The starting design is an 84-residue helical minibinder modelled against a DUF3052 domain-containing protein from Bacteroidota. Whenever a design is said to bind better or worse, that is a prediction drawn from a computed structure of the interface, and nothing here is measured.

Target sequence: MSKPLYLKMGIKEGCKVAVIHPPEDFATFFSNVPFEITWSEDPSEANLVHFFPKNISNLEEKLFVLQDQIDKEGMIWVSWFKKASKIPTDIDEDIIRDTALNLKLVDVKVCSVSDQYSALKLVIRKHLR

Starting design: PPEEEEDEEEREREREERERERDEDMEERMIRIFLRIIARRLPDDGEREEILEIIIETVMKSPDDVKIFLRIMLRFIRWLEENQ

In silico complex, binder last:
Amino acid sequence: MSKPLYLKMGIKEGCKVAVIHPPEDFATFFSNVPFEITWSEDPSEANLVHFFPKNISNLEEKLFVLQDQIDKEGMIWVSWFKKASKIPTDIDEDIIRDTALNLKLVDVKVCSVSDQYSALKLVIRKHLR
Amino acid sequence: PPEEEEDEEEREREREERERERDEDMEERMIRIFLRIIARRLPDDGEREEILEIIIETVMKSPDDVKIFLRIMLRFIRWLEENQ
Repeated sequence: MSKPLYLKMGIKEGCKVAVIHPPEDFATFFSNVPFEITWSEDPSEANLVHFFPKNISNLEEKLFVLQDQIDKEGMIWVSWFKKASKIPTDIDEDIIRDTALNLKLVDVKVCSVSDQYSALKLVIRKHLR
Repeated sequence: PPEEEEDEEEREREREERERERDEDMEERMIRIFLRIIARRLPDDGEREEILEIIIETVMKSPDDVKIFLRIMLRFIRWLEENQ
């Protein structure tokens, strides 16, 4: 079995996680977590934001706000549909990376979230922290 | 394995190069994203894009004006989100 998602995303006990536009099956992504995840509705209070953009315009709008909201040491994981899911989308890794680089963010890591989703980890560029 | 560690260092160097290349003009690119966000809420006519370019040129004349504009942009988008 591959490494559980919470470890790949860096979710530790006491981590506050905000989720934006979660899919209906989101809860299934975190089976077998050995602690209770602390969920937050406010990205400014979260150590980690997991964001599921609806389209490119939503991606741009939300990242524009999130880059200012998150803690300087926080992270944003942005998910998109894998090509294998065959679900239509205008979002891919390159578009997420390019959007981040037009802002003060940078991509640092990619992982599989589920059979249908990948995610790209974004952080504030080192020299802007 | 050493190869995997070298691959990580190479990816980090590539990432740092992308950052350096994109650091120039970052504030202008952020302003352009903001204006695109706003433009989606405006009538789509032939004059919209020209007006947005005039705004960019005016704001970019002063570094202090750029910083003020970025702060206003962030507050305005948050206000739009909270009232949608």

The binder's second and fourth helices lay Phe34, Ile37, Met73, Leu74 and Ile77 against the target's Phe64, while Met26, Met30 and Ile33 cover target Leu103. Around this hydrophobic patch, binder arginines pair with target Glu60, Glu61 and Asp68. The binder's first helix and the loop after it reach target Val106, Val108 and Arg125. Each candidate is made from the parent sequence, the best design so far, and compared with it.

The first candidate carries E19D/D23R, and its predicted affinity is lower. Binder Asp19 forms a salt bridge with target Arg125 but lacks Glu19's contact with Val106. In the adjoining loop, Asp23 pairs with target Arg125 and hydrogen-bonds to His127, whereas Arg23 only grazes His127. Reversing a charge beside an arginine is a plausible cost, though the mutations are not tested separately.

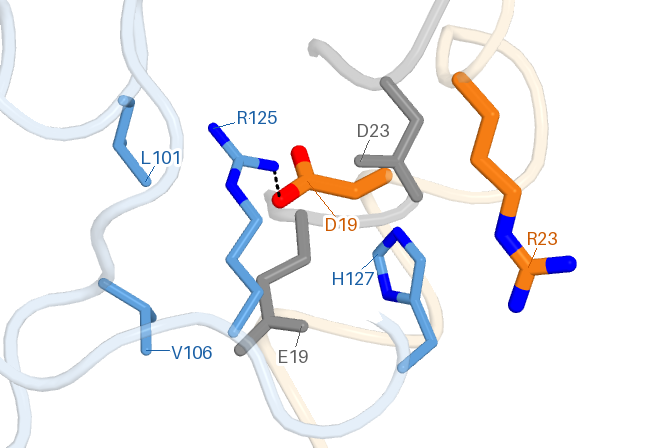
E19D/D23R near target Val106, Arg125 and His127, with old side chains in gray, new ones in orange and target residues in blue. These views use one predicted model apiece and draw its polar contacts as dashes; a bond that most other predictions lack is treated as absent in the text.

With R29L/I77L, the binder is far less likely to bind, by the model. In the parent sequence, Arg29 on the second helix hydrogen-bonds to target Asn102 and the backbone of Leu101, and Ile77 on the fourth rests against Phe64 and Val65. Leucine cannot make those side-chain hydrogen bonds, but the candidate has no reliable placement from which to read new contacts.

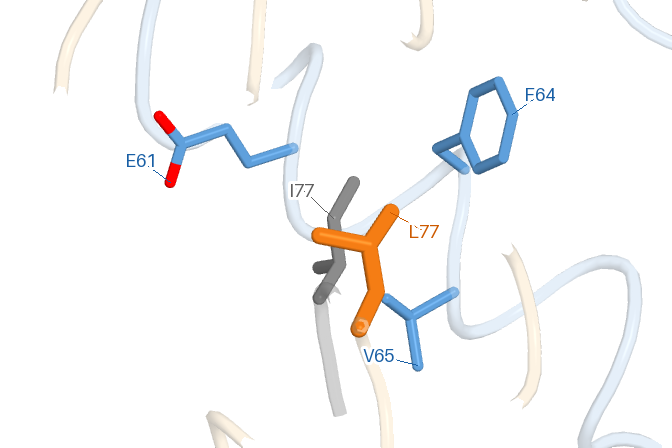
I77L beside target Glu61, Phe64 and Val65.

I77L alone comes out about level in the prediction and is not kept. Leucine touches target Phe64 and Val65 just as isoleucine does. This tolerance points to R29L as the likely source of the previous loss.

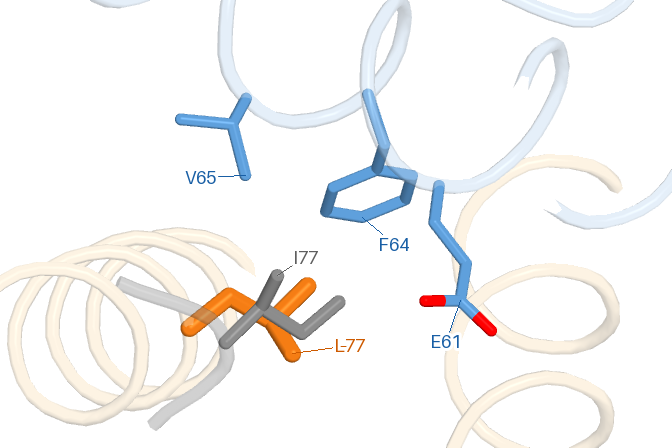
I77L with target Glu61, Phe64 and Val65 around it.

The predicted effect of R29V is negative. Valine still touches target Asn102, but the hydrogen bonds to that residue and the Leu101 backbone disappear. Arginine's polar tip seems worth having here, even with the target's like-charged Arg125 nearby.

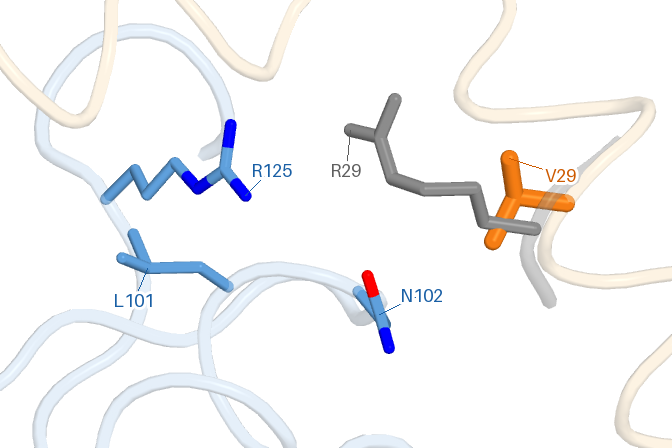
R29V next to target Leu101, Asn102 and Arg125.

I33S/R78L comes out behind in the prediction. On the second helix, Ile33 lies against target Asn102 and Leu103, which the small, polar serine scarcely reaches. On the fourth, Leu78 gives up Arg78's salt bridge with target Asp68, and binder Met73 and Ile77 lose contact with Phe64. Poorer hydrophobic cover, the missing charge pair or both could be responsible.

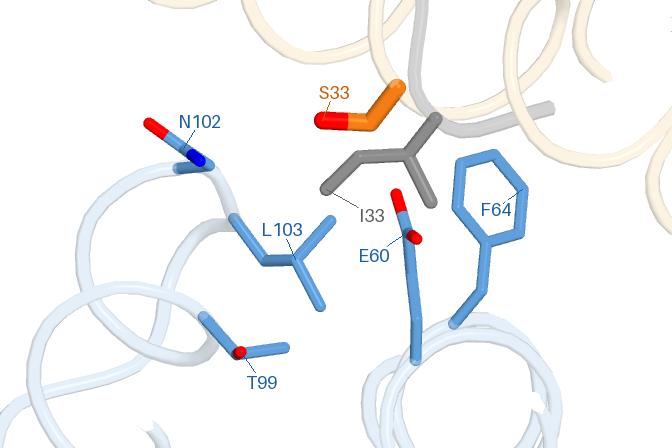
I33S among target Glu60, Phe64, Asn102 and Leu103.

For I33L, predicted affinity is higher. Leucine keeps the contact with target Leu103 and trades Asn102 for Glu60 and Phe64. Branching one carbon farther from the backbone probably lets it span the gap between Phe64 and Leu103, and leucine also suits a helix well. This candidate becomes the parent sequence.

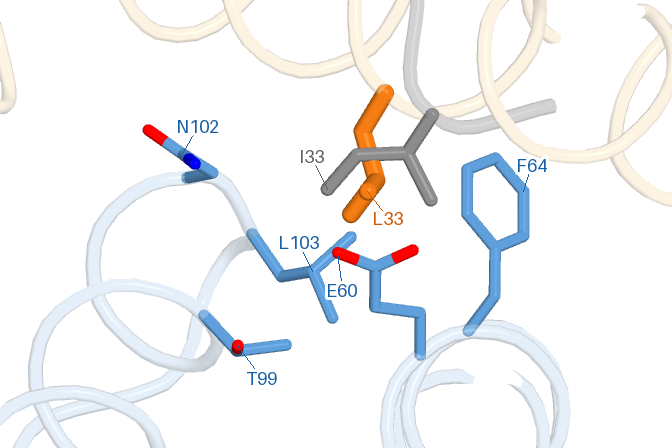
I33L among target Glu60, Phe64, Asn102 and Leu103.

P1R/E3Y leaves predicted affinity essentially unchanged and is set aside. Both positions lie in the binder's N-terminal loop, and neither holds a lasting contact with the target before or after mutation.

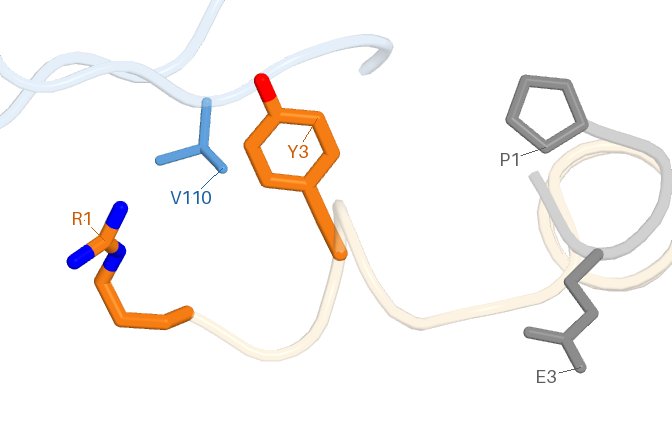
P1R/E3Y with target Val110, the old binder laid onto the new pose.

The M26L/I77L candidate comes out ahead in the prediction. Near the start of the second helix, Leu26 retains Met26's contacts with target Leu103 and Lys104 but drops Leu128, while Leu77 keeps Phe64 and drops Val65. These losses do not explain a gain. The earlier neutral result for I77L hints that M26L matters more, but that test used a different parent sequence. Both mutations are carried forward.

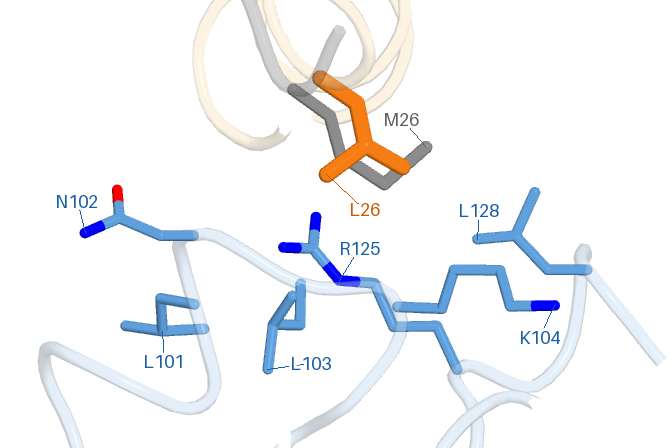
M26L near target Leu103, Lys104 and Leu128.

R18A/R20G makes the binder more likely to bind, by the model. In the current parent sequence, neither of these first-helix arginines has a stable target contact. Ala18 now sits against target Val106, while Gly20 stays out of contact. Farther along the interface, binder Glu10 gains a salt bridge with target Lys109, and binder Arg11 with target Glu93. Removing long, charged side chains may let this segment settle closer, though neither mutation can be credited alone. Both join the parent sequence.

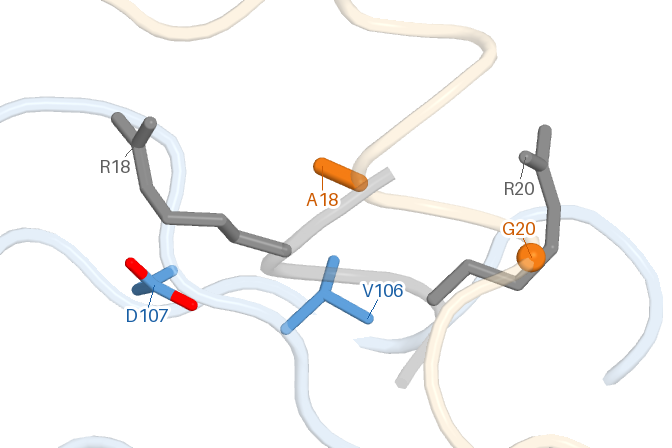
R18A/R20G by target Val106 and Asp107, the old binder laid onto the new pose.

Predicted affinity is lower with E6R/R36T. Position 6, in the N-terminal loop, has no persistent target contact as either residue. On the second helix, Arg36 pairs with target Glu60, which the short, neutral threonine cannot do. The binder also shifts, losing the link from its Glu10 to target Lys109 and the backbone hydrogen bond from its Arg11 to target Val110, so the cost may extend beyond the mutated sites.

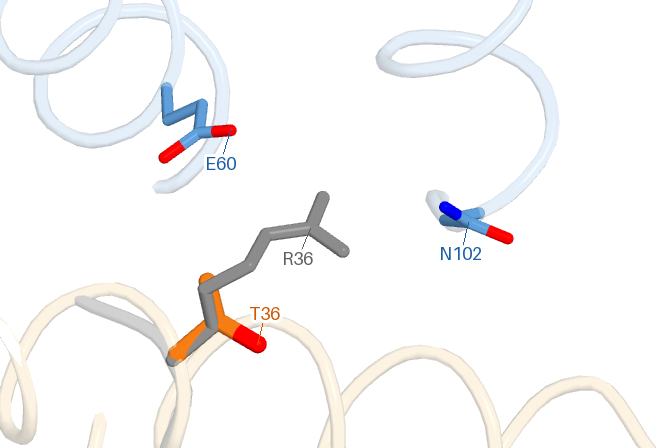
R36T near target Glu60 and Asn102.

E8D/M30F has a strongly negative predicted effect. Met30, on the second helix, touches target Phe64, Leu103 and Lys104, whereas Phe30 keeps only Leu103. In the N-terminal loop, Glu8 merely brushes target Ser112, while Asp8 ends up near the like-charged Glu93. The binder moves and again loses the Glu10 and Arg11 links to target Lys109 and Val110. A rigid ring may fit worse than flexible methionine, but charge repulsion could also contribute.

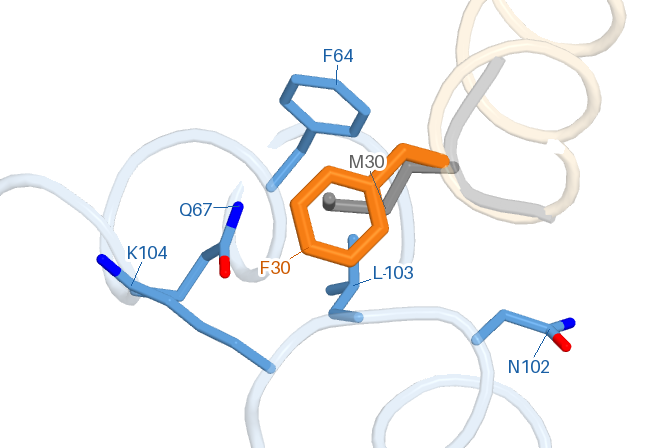
M30F among target Phe64, Gln67, Leu103 and Lys104.

E81I is less likely to bind, by the model. Glu81, on the fourth helix, forms a salt bridge with target Lys62, and isoleucine replaces this with simple contact against Glu61. This charged rim appears to suit an acidic side chain better than a hydrophobic one.

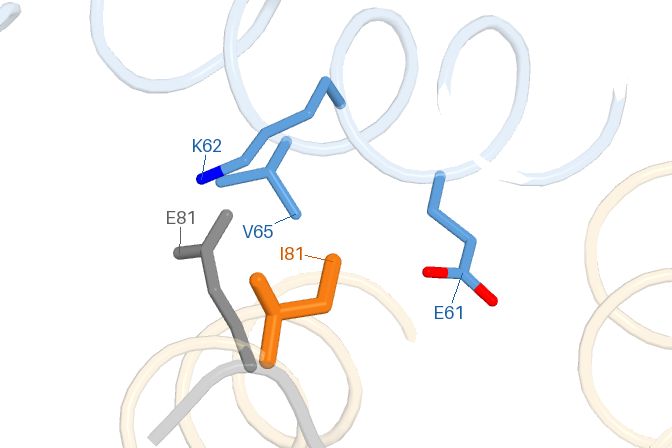
E81I beside target Glu61, Lys62 and Val65.

In the prediction, E3Y/L26V falls behind. Tyr3 just skims target Ser2, where Glu3 has no regular partner. Val26 touches target Lys104 and Leu128 but loses Leu26's hold on Asn102 and Leu103, and the binder shifts position. Since E3Y was part of a neutral pair earlier, the shorter, less helix-friendly valine is the likelier cause.

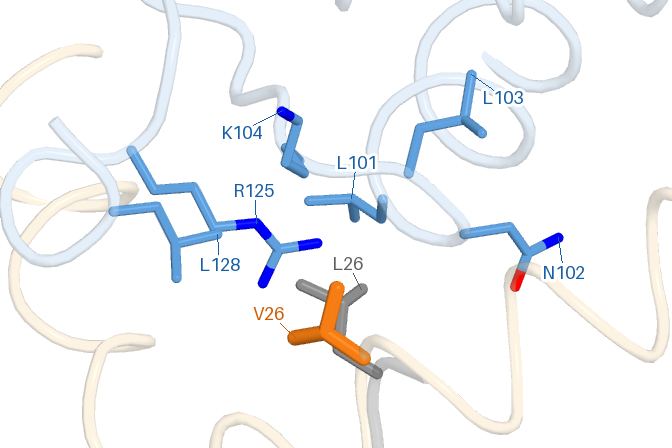
L26V near target Asn102, Leu103, Lys104 and Leu128.

The predicted effect of I56V is negligible, and the parent sequence stands. This position is on the binder's third helix, where neither isoleucine nor valine engages the target.

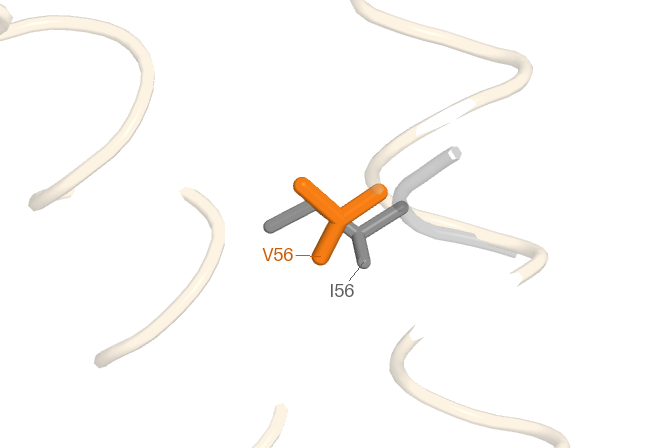
I56V, with no target residue close enough to be drawn.

With L74P, the binder is about as likely to bind as before, by the model, and the mutation is not adopted. Proline preserves leucine's contacts with target Phe64 and Asp68. It usually strains a helix, however, so this result is weak evidence that the fourth helix would tolerate it in a real protein.

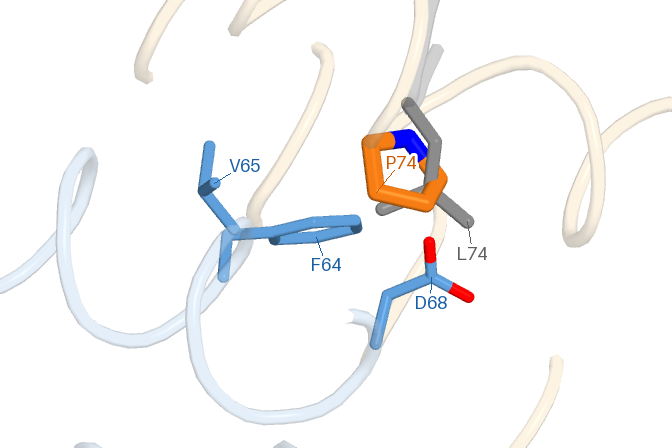
L74P against target Phe64, Val65 and Asp68.

R29I gives a lower predicted affinity. Like valine, isoleucine stays against target Asn102 but cannot hydrogen-bond to it or to the Leu101 backbone. New contacts elsewhere, including a salt bridge from binder Glu9 to target Lys8, apparently do not compensate.

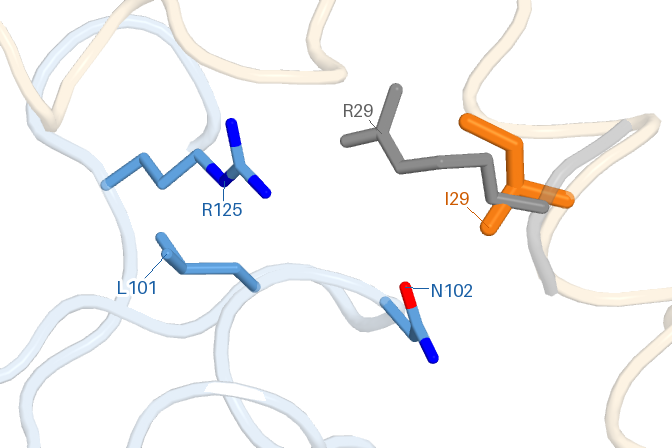
R29I next to target Leu101, Asn102 and Arg125.

The best design overall carries R18A/R20G/M26L/I33L/I77L. It comes out far ahead of the starting design in the prediction, with a confidently modelled interface.

Final design: PPEEEEDEEEREREREEAEGERDEDLEERMIRLFLRIIARRLPDDGEREEILEIIIETVMKSPDDVKIFLRIMLRFLRWLEENQ

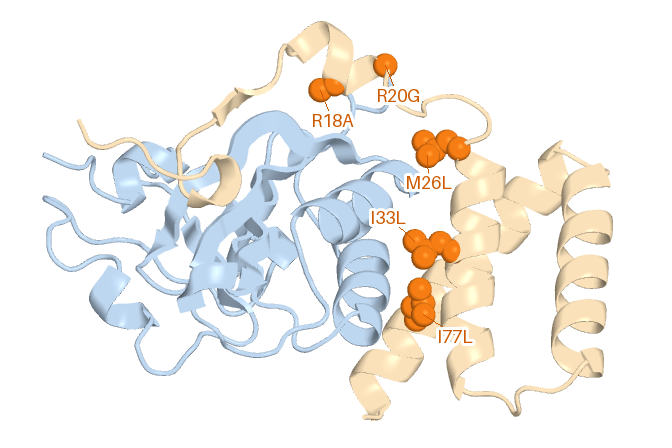
The whole final complex, with the target in pale blue, the binder in pale orange and side chains that differ from the start as orange spheres.

Against this target, the predictions favor aliphatic side chains over its Phe64 and Leu103: leucine at binder positions 26 and 33, methionine at 30, and either leucine or isoleucine at 77. Binder Phe34, Met73 and Leu74 complete the cover of Phe64. Candidates containing Val26, Ser33 or Phe30 fall behind, although each also carries a second mutation.

Around that patch, the predictions favor matched polar partners. The clearest cases are binder Arg29, hydrogen-bonding to target Leu101 and Asn102, and binder Glu81, pairing with target Lys62, and hydrophobic replacements are best avoided at both. With less direct support, they also favor keeping binder Asp23 by target Arg125, Arg36 by Glu60 and Arg78 by Asp68.

Toward the N-terminus, the favored design has small residues at 18 and 20. Its residues 11 to 13 form a short strand that makes backbone hydrogen bonds with target Val108 and Val110, supported by salt bridges to target Glu93, Asp107 and Lys109. The mutations tried at binder positions 1, 3 and 56, away from the interface, bring no predicted gain.